Reading an antibody interface on a DUF721 domain-containing protein

The surface that the binder covers on this DUF721 domain-containing protein is mostly helical, with hydrophobic side chains lying among charged and polar ones. The binder is an antibody Fv, made of a heavy and a light variable domain.

Target sequence: MGEYSLGDALKYFLNHSKLKGYIQALQIEDVWEQIMGKTIAKYTEKIQIQGKTLFISTSMAPLKQELLYQKENIIKRVNETLGENTINNVVIQ

Starting design: VH: QVQLQESGAELMKPGASVKLSCKTSGYFIQFYPMEWLKQRPGHGLEWVGEILPLNGETKYNEKFKGRATFTADTSSNMAYMQLSSLTTEDSAIYYCARIDSILPPGFLYWGQGTSVTVSS VL: DIVMTQSPSSLSVSAGEKVTLSCKSSQSLFDSKYQKNFLAWYQQKPGQAPKLLIYGASNRLSGVPDRFTGSGSGTDFTLTISSVQAEDLAVYYCQNAYSHPYTFGAGTKLELK

Modelled complex:
Amino acid sequence: MGEYSLGDALKYFLNHSKLKGYIQALQIEDVWEQIMGKTIAKYTEKIQIQGKTLFISTSMAPLKQELLYQKENIIKRVNETLGENTINNVVIQ
Amino acid sequence: QVQLQESGAELMKPGASVKLSCKTSGYFIQFYPMEWLKQRPGHGLEWVGEILPLNGETKYNEKFKGRATFTADTSSNMAYMQLSSLTTEDSAIYYCARIDSILPPGFLYWGQGTSVTVSS
Amino acid sequence: DIVMTQSPSSLSVSAGEKVTLSCKSSQSLFDSKYQKNFLAWYQQKPGQAPKLLIYGASNRLSGVPDRFTGSGSGTDFTLTISSVQAEDLAVYYCQNAYSHPYTFGAGTKLELK
């Protein structure tokens, strides 16, 4: 179990969770244009995976509606690109 | 369901202009280039060009530049192609089409085609 | 412009036969950023608009029968129909999806005996 105390083990766990989230955010940013094309990627303000949920932020109401139309397709394509069971839900903010 | 519905057949004289329409449903057109294609019997498919409705940016096949003009109306989900200075070589079926956004792309959605006939 | 050359221009086969359609591009369709070939295949039946079959050289669109297989890379691409059915009577086009202008091959007409 290495040389960690209980407190060190908790810090290590929290850092790994933050690092995993950071890595997933970089991966989704790298592939978002590939999945949805240049225009949608350009006007996506924030994109992030937390747990198994993809969070997408945009202030453009028409883009929100288009992304809602595409929810099932987005889940399919993200999982095909980043690995099966990466996400099972999309939230558009 | 994404659907593209094109305008009806056109009978034109040489030298005239024609404006073809493509009505869309099932998506918001702003975020996807609208593609225009020409097909003459025995000559296969030619890409005429595209418009991104969000900002009006256009790209034309050089063979049609100066004669083809694309416009779009996002509030009505309509795209248009105007082709001027018509000749008999412009007699063809014209398609509007939309690329699937995934890369590498392909023309996933097609209109039914509009026949344009140019005769003296 | 990228020139797309298809062969043969036509062929006539019996139902159940395997056919191979060739498509060659005048320059590579491989995109190093995406590590993918930007080549699409279409089927056009008489009186209909073209229908996308294959994108990315080898990715079958949902609903396309598994007897259709796209392969190849760079400048040389193949569409294989493992067991031709009567409904496969059509013209098949390959398409440069790499760069503008998007260009198409002249097509291969598949006829059934």
């Amino acid at each position: 179990m290495g040389e960690y105390s209980l407190g060190d083990a908790l810090k290590y766990f929290l850092n790994h969770s933050k690092l995993k989230g950071y890595i997933q955010a970089l991966q989704i940013e790298d592939v978002w244009e590939q999945i949805m094309g240049k225009t949608i990627a350009k006007y996506t303000e924030k994109i992030q995976i937390q747990g198994k949920t993809l969070f997408i932020s945009t202030s453009m109401a028409p883009l929100k509606q288009e992304l809602l139309y595409q929810k099932e397709n987005i889940i399919k394509r993200v999982n095909e690109t980043l690995g099966e069971n990466t996400i099972n839900n999309v939230v558009i903010q | 369901q994404v659907q593209l519905q094109e305008s009806g057949a056109e009978l034109m004289k040489p030298g005239a202009s024609v404006k073809l329409s493509c009505k869309t449903s099932g998506y918001f057109i702003q975020f996807y280039p609208m593609e225009w294609l020409k097909q003459r019997p025995g000559h296969g498919l030619e890409w005429v060009g595209e418009i991104l409705p969000l900002n009006g940016e256009t790209k034309y096949n050089e063979k049609f530049k100066g004669r083809a003009t694309f416009t779009a109306d996002t509030s009505s989900n309509m795209a248009y192609m105007q082709l001027s200075s018509l000749t008999t070589e412009d007699s063809a079926i014209y398609y509007c089409a939309r690329i699937d956004s995934i890369l590498p792309p392909g023309f996933l959605y097609w209109g039914q085609g509009t026949s344009v006939t140019v005769s003296s | 412009d990228i020139v797309m050359t298809q062969s043969p221009s036509s062929l006539s086969v019996s139902a159940g036969e395997k056919v191979t359609l060739s498509c060659k591009s005048s320059q590579s369709l491989f995109d190093s950023k995406y590590q993918k070939n930007f080549l699409a295949w279409y089927q056009q039946k008489p009186g209909q608009a073209p229908k996308l079959l294959i994108y990315g050289a080898s990715n079958r669109l949902s609903g396309v029968p598994d007897r259709f297989t796209g392969s190849g890379s760079g400048t040389d691409f193949t569409l294989t129909i493992s067991s031709v059915q009567a409904e496969d009577l059509a013209v098949y086009y390959c398409q440069n999806a790499y760069s503008h202008p998007y260009t198409f091959g002249a097509g291969t007409k598949l006829e059934l005996k």

Binder residues carry the prefix H: for the heavy chain or L: for the light chain, and target residues have no prefix. Numbering is sequential along each chain and follows no antibody scheme. Every structure and every effect on binding described here is computed, and none is measured.

At the start, CDR-H1 reaches T39, I40 and the stretch from M60 to Q70, while CDR-H2 meets T39 and Y43. CDR-H3 touches Q34, M36 and R77, and CDR-L1 contacts E33 and Q34. Each candidate is made from the running best, initially the starting design, and compared with it.

1. The first candidate is H:F28R/F31S/I102N. In CDR-H1, H:F28 rests against Q65, E66 and Y69, and H:F31 lies among T39, I40, M60, P62 and L63. In CDR-H3, H:I102 leans on R77. The candidate is predicted to bind far worse. It cannot be placed on the target with confidence, so its contacts are unknown. Replacing three hydrophobic side chains with polar or charged ones probably removes too much buried surface, but the blame cannot be divided among them.

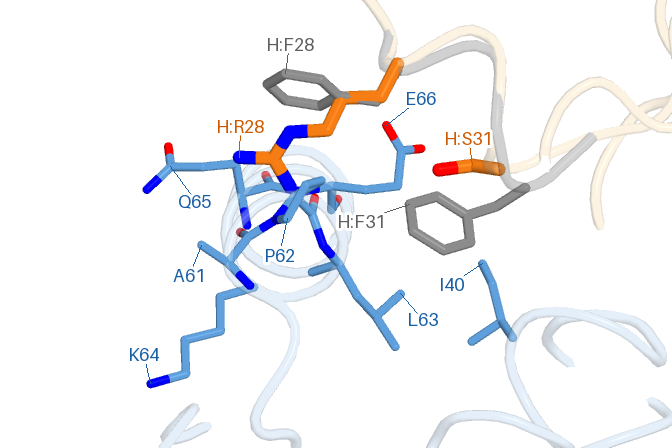
H:F31S and H:F28R are overlaid on the earlier pose near I40, P62, L63, Q65 and E66, with old side chains in gray, new ones in orange and target residues in blue. Each close-up shows one of several predicted models, with close polar atoms joined by dashes; the text goes by what most predictions agree on, which may be fewer bonds.

2. H:L52N changes a CDR-H2 leucine that sits against T39. The mutation is expected to hurt. The asparagine only grazes T39, and an added contact between H:F31 and E66 does not compensate. Asparagine is close to leucine in size but polar, so the position seems to prefer a nonpolar side chain.

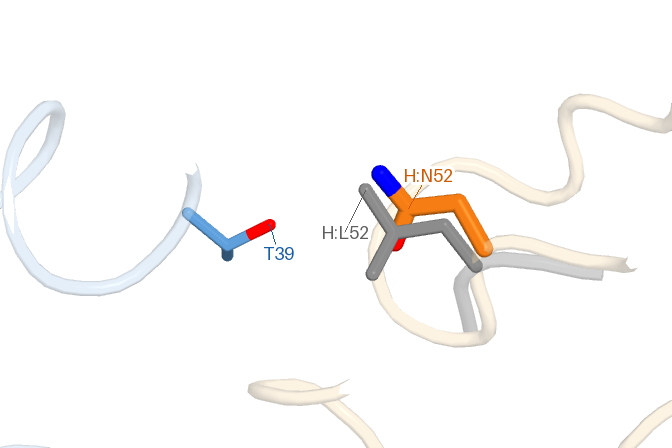
H:L52N is shown beside T39.

3. H:Y27F removes the hydroxyl from a CDR-H1 tyrosine that lightly brushes E66 and Y69. This candidate ranks higher and becomes the running best. The phenylalanine makes similarly faint contact, now also with Q70, while H:S101 loses a hydrogen bond to R77. These contacts do not explain the gain, which might instead reflect how the ring supports its own loop.

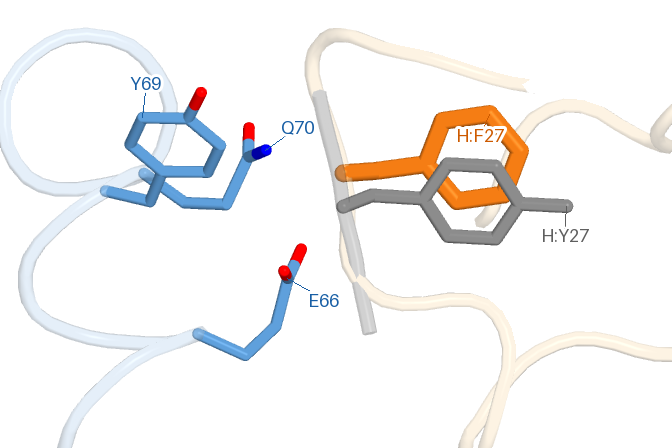
H:Y27F is shown with E66, Y69 and Q70.

4. H:F31T/S101E changes the phenylalanine that spans T39, I40, M60, P62 and L63, along with a CDR-H3 serine that touches M36. The calculation strongly disfavors the pair and yields no reliable bound structure. Threonine is probably too small to cover that largely hydrophobic patch, as serine would be in candidate 1. However, the glutamate also brings a negative charge toward a region containing E33, and either mutation could be responsible.

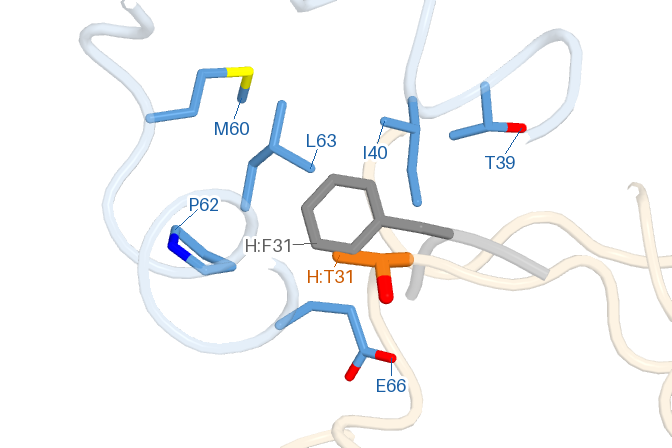
H:F31T is shown among T39, I40, M60, P62, L63 and E66.

5. H:D100L, in CDR-H3, is combined with L:Y34I, in CDR-L1. The aspartate forms a salt bridge with R77, and the tyrosine donates a hydrogen bond to E33. Together the mutations are predicted to diminish binding sharply, and the position of the antibody on the target becomes uncertain. Neither aliphatic replacement can make the polar interaction of its predecessor. That is a plausible cause, although the two losses cannot be weighed separately.

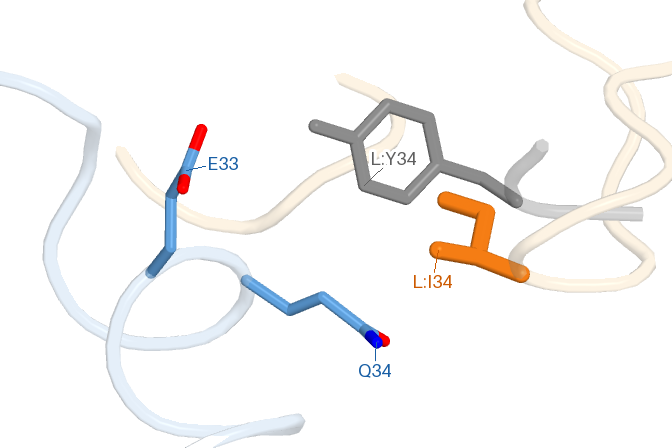
L:Y34I is shown next to E33 and Q34.

6. H:L103F enlarges a CDR-H3 leucine that lies against E33 and Q34 and makes a backbone-to-backbone hydrogen bond with Q34. The candidate ranks about the same and is not carried forward. The ring keeps contact with Q34, but the E33 contact and the backbone bond disappear. Nearby, H:S101 trades its M36 contact for a backbone hydrogen bond to R77. The ring appears to be accommodated, with gains and losses roughly cancelling.

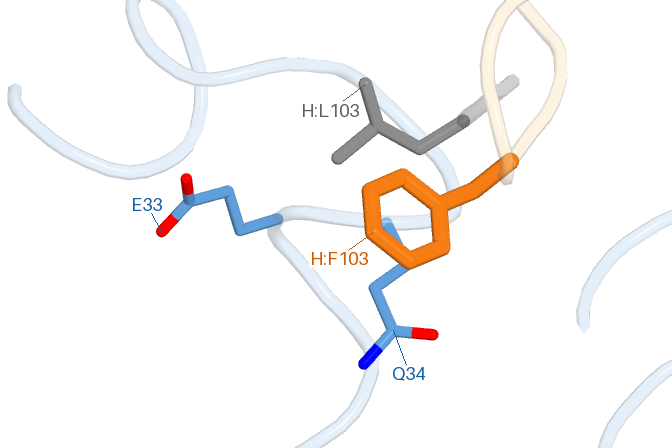
H:L103F is shown with E33 and Q34.

7. H:D100P/S101D alters two neighbors in CDR-H3, the aspartate paired with R77 and the serine touching M36. The result is predicted to bind worse. Proline makes no lasting contact with the target, and the new aspartate only skims E33 and G37. Moving the negative charge along by one residue does not recreate the salt bridge, which suggests that its placement matters. Proline may also constrain the loop unfavorably.

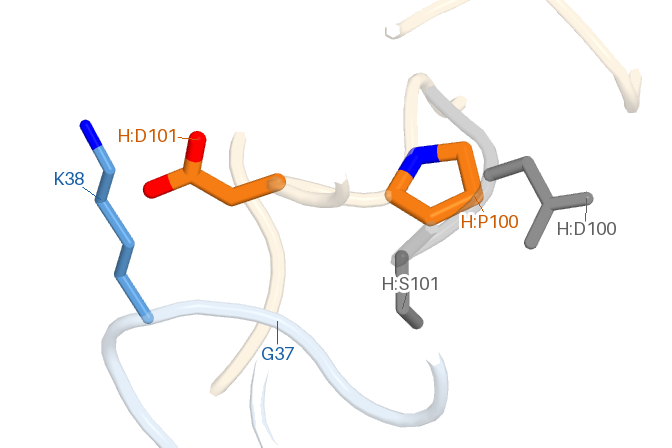
H:S101D and H:D100P are shown near G37 and K38, with the earlier binder overlaid on the new pose.

8. H:L54I exchanges the CDR-H2 leucine resting on Y43 for its isomer. Predicted binding is essentially unchanged, and the running best keeps leucine. Isoleucine also rests on Y43. Elsewhere, H:F28 reaches P62, H:Y32 hydrogen-bonds to Q70, and the backbone of H:S101 bonds to that of G37, all without a clear benefit. Either aliphatic shape seems adequate against the tyrosine ring.

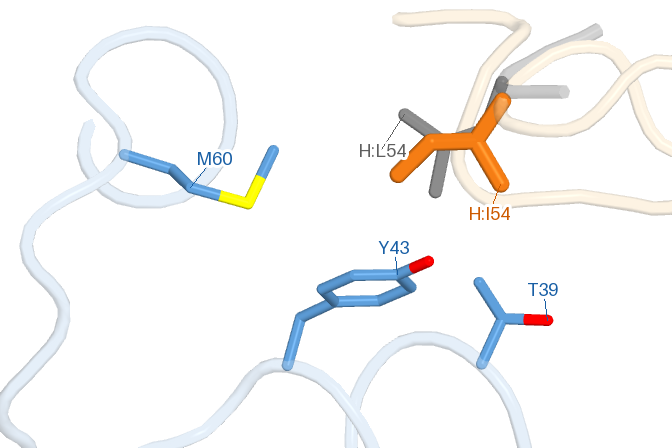
H:L54I is shown with T39, Y43 and M60.

9. H:F28K/D100Y/S101Q replaces the ring lying across Q65, E66 and Y69, the partner of R77, and the serine beside M36. This candidate ranks far lower. Lysine keeps Q65, E66 and the backbone hydrogen bond to E66, but loses Y69. Tyrosine touches and hydrogen-bonds to R77, glutamine still meets M36, and H:F31 loses T39. Many contacts therefore survive, but a neutral hydrogen bond may be a poor substitute for a salt bridge, and lysine a poor substitute for a hydrophobic ring. No single mutation is isolated.

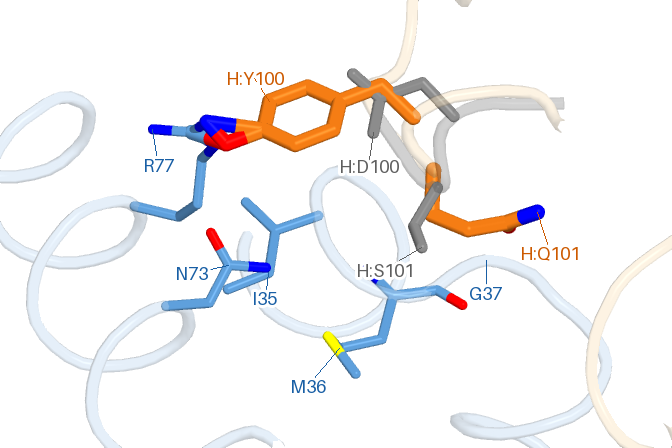
H:S101Q and H:D100Y are shown with I35, M36, G37, N73 and R77.

10. H:F28L puts an aliphatic side chain in place of the ring that meets Q65, E66 and Y69. The calculation has no real preference, so phenylalanine stays. Leucine preserves those contacts and the backbone bond to E66, and adds P62. H:S101 also gains hydrogen bonds to R77 and the G37 backbone. Aromaticity appears dispensable at H:28 when another sizeable hydrophobic group covers the helix.

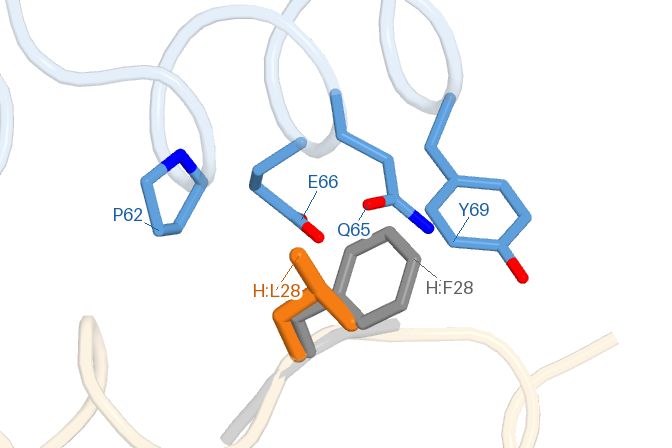
H:F28L is shown against P62, Q65, E66 and Y69.

11. H:Q30W places a large ring at a CDR-H1 position where glutamine just reaches P62. The mutation is disfavored by the calculation. Tryptophan settles against M60 and P62, and H:S101 gains hydrogen bonds to R77 and to the backbones of I35 and G37. The contacts do not account for the decline, and they show that a more extensive interface need not rank higher.

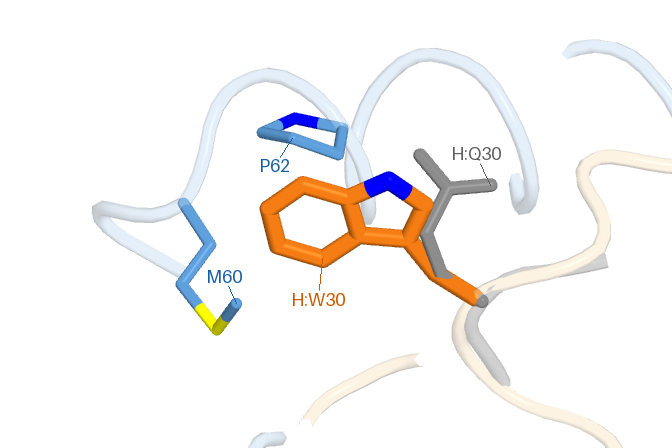
H:Q30W is shown with M60 and P62.

12. H:I102E/L103F/P104R rewrites a stretch of CDR-H3. In the running best, H:I102 is only marginally in touch with Q34 and R77, H:L103 lies against E33 and Q34, and H:P104 has no persistent target contact. The set is predicted to boost binding, and all three mutations are carried forward. Glutamate lies along K38 and hydrogen-bonds to its backbone, while phenylalanine covers E33, Q34 and K38. Arginine forms a salt bridge with E80 and also rests against R77, despite their like charges. H:S101 exchanges its M36 contact for a bond to the Q34 backbone, and L:Y34 loses its bond to E33. Since H:L103F alone is neutral in candidate 6, the gain probably involves one or both charged residues, perhaps in concert with the ring.

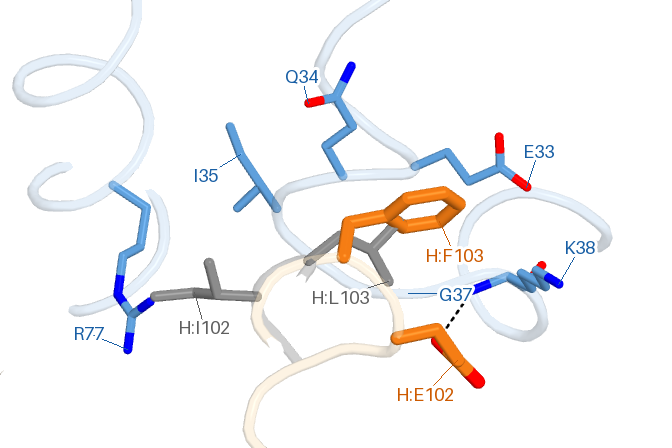
H:L103F and H:I102E are shown with E33, Q34, K38 and R77.

13. The next candidate is H:G26R/F28G/D100E. In CDR-H1, the backbone of H:G26 hydrogen-bonds to Y69 and Q70, and H:F28 covers Q65, E66 and Y69. H:D100 pairs with R77. The candidate ranks lower. Arginine forms a salt bridge with E66 and touches Y69, glutamate preserves the bridge to R77, and L:Y34 gains contact with Q34. However, the backbone bonds from H:26 are gone, and glycine at H:28 scarcely reaches E66. The added charge pair probably cannot repay these losses, though the mutations are not tested separately.

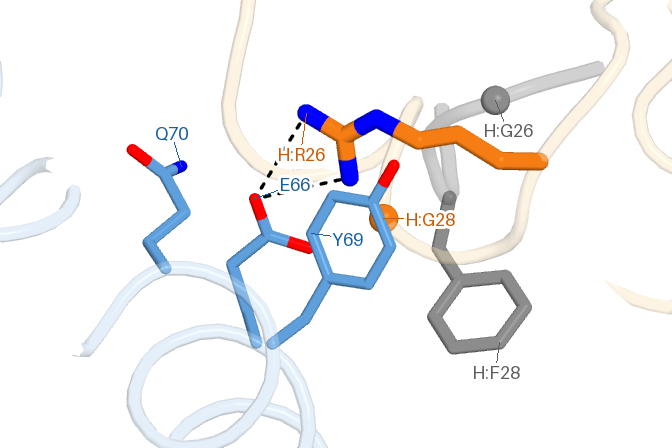
H:G26R and H:F28G are shown near E66, Y69 and Q70, with the earlier binder overlaid on the new pose.

14. H:L52P changes the CDR-H2 leucine that by now only grazes T39. It is expected to hurt binding severely. Proline has no stable target contact, and the antibody shifts on the target. H:G26 loses its bond to Q70, H:Y32 its contact with I40, and H:S101 its bond to the Q34 backbone. Together with H:L52N, this suggests that leucine helps to shape the binding surface beyond its small direct contact. Proline is nonpolar too, but its restricted backbone may distort the loop.

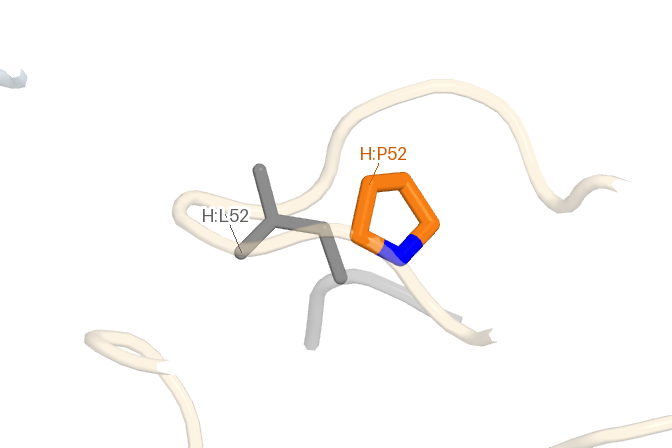
H:L52P is shown with the earlier binder overlaid on the new pose, and no target residue is close enough to be drawn.

15. H:Q30E gives a negative charge to the glutamine position at the edge of P62, with little change in shape. The candidate is predicted to bind worse. Glutamate touches P62 just as faintly, and H:G26 loses its backbone bond to Q70. The local contacts offer little explanation. As tryptophan also ranks lower, the position may suit a neutral side chain of moderate size.

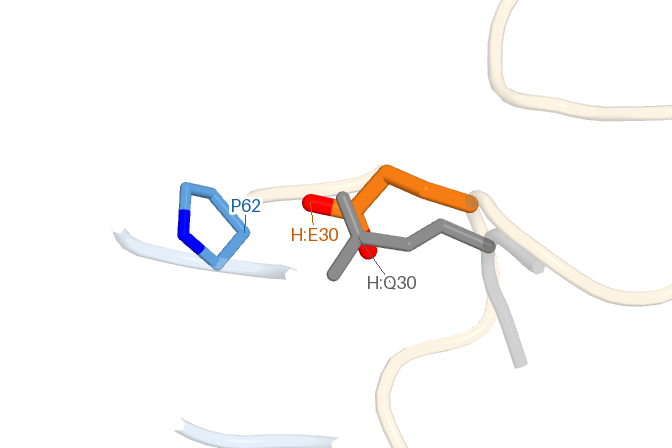
H:Q30E is shown beside P62.

16. H:F28I/L54I introduces isoleucine at two sites, replacing the ring on Q65, E66 and Y69 and the leucine on Y43. The pair is favored by the calculation and joins the running best. Both residues keep their partners, including the backbone bond from H:28 to E66. H:Q30 now sits firmly against P62, and H:Y32 hydrogen-bonds to Q70. Lost are the bonds from H:G26 to Q70 and from H:S101 to Q34, and the contact of H:Y32 with I40. A subtly better fit is plausible, but the contacts give no clear cause. H:L54I alone is neutral on an earlier background, which points toward H:F28I or the combination without settling the matter.

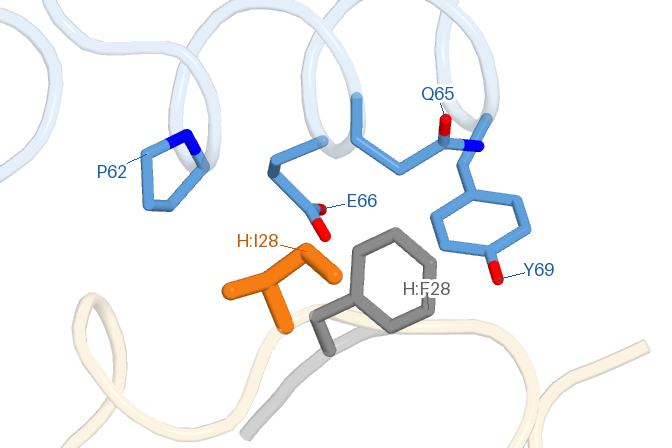
H:F28I is shown against P62, Q65, E66 and Y69.

17. H:I28P/F103Y changes the isoleucine that covers Q65, E66 and Y69 and bonds to E66 through its backbone. It also adds a hydroxyl to the ring spanning E33, Q34 and K38. This candidate ranks far lower. Proline retains only contact with E66, without the hydrogen bond, and tyrosine retains only Q34. H:Q30 loses P62 and H:F31 loses E66, although H:L52 regains T39. Proline has no backbone NH to donate, which could explain the missing bond, but both loops lose contacts and either mutation may contribute.

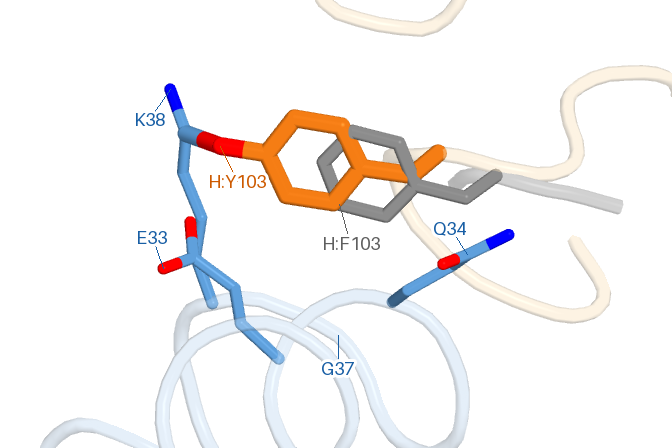
H:F103Y is shown with E33, Q34, G37 and K38.

The overall best is candidate 16, which carries H:Y27F/F28I/L54I/I102E/L103F/P104R and an unchanged light chain. Its modelled interface is confident, and it is predicted to bind far better than the starting design.

Final design: VH: QVQLQESGAELMKPGASVKLSCKTSGFIIQFYPMEWLKQRPGHGLEWVGEILPINGETKYNEKFKGRATFTADTSSNMAYMQLSSLTTEDSAIYYCARIDSEFRPGFLYWGQGTSVTVSS VL: DIVMTQSPSSLSVSAGEKVTLSCKSSQSLFDSKYQKNFLAWYQQKPGQAPKLLIYGASNRLSGVPDRFTGSGSGTDFTLTISSVQAEDLAVYYCQNAYSHPYTFGAGTKLELK

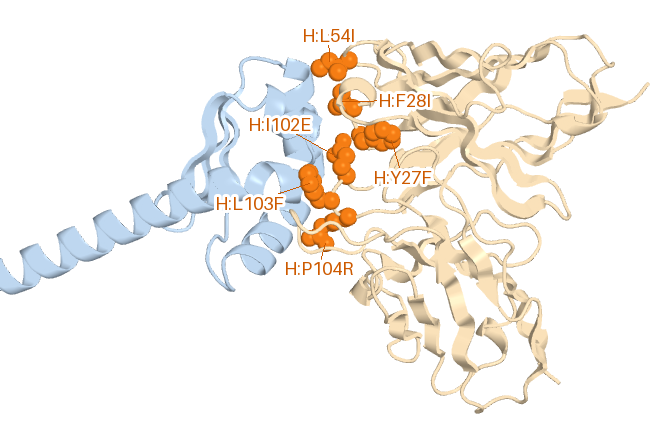
The whole final complex is shown with the target in pale blue, the binder in pale orange and the side chains that differ from the start as orange spheres.

Against this target, the predictions favor an interface carried mainly by CDR-H1 and CDR-H3. In CDR-H1, they favor a sizeable hydrophobic side chain at H:28 over Q65, E66 and Y69, with a backbone free to bond to E66. The best design keeps the ring of H:F31 on the patch around I40, M60, P62 and L63, and the hydrogen bonds from H:Y32 to E66 and Q70, although neither residue is tested alone. Phenylalanine is preferred to tyrosine at H:27, and glutamine to tryptophan or glutamate at H:30. In CDR-H2, the preferences are leucine at H:52 and either leucine or isoleucine at H:54 against Y43.

In CDR-H3, the predictions favor an acid at H:100 facing R77 and, as a group, glutamate at H:102 by K38, phenylalanine at H:103 over E33, Q34 and K38, and arginine at H:104 reaching E80. They argue against asparagine or proline at H:52. With less certainty, because these mutations come in combinations, they also argue against small polar residues at H:31, against basic residues, glycine or proline at H:28, and against giving up the salt bridge to R77.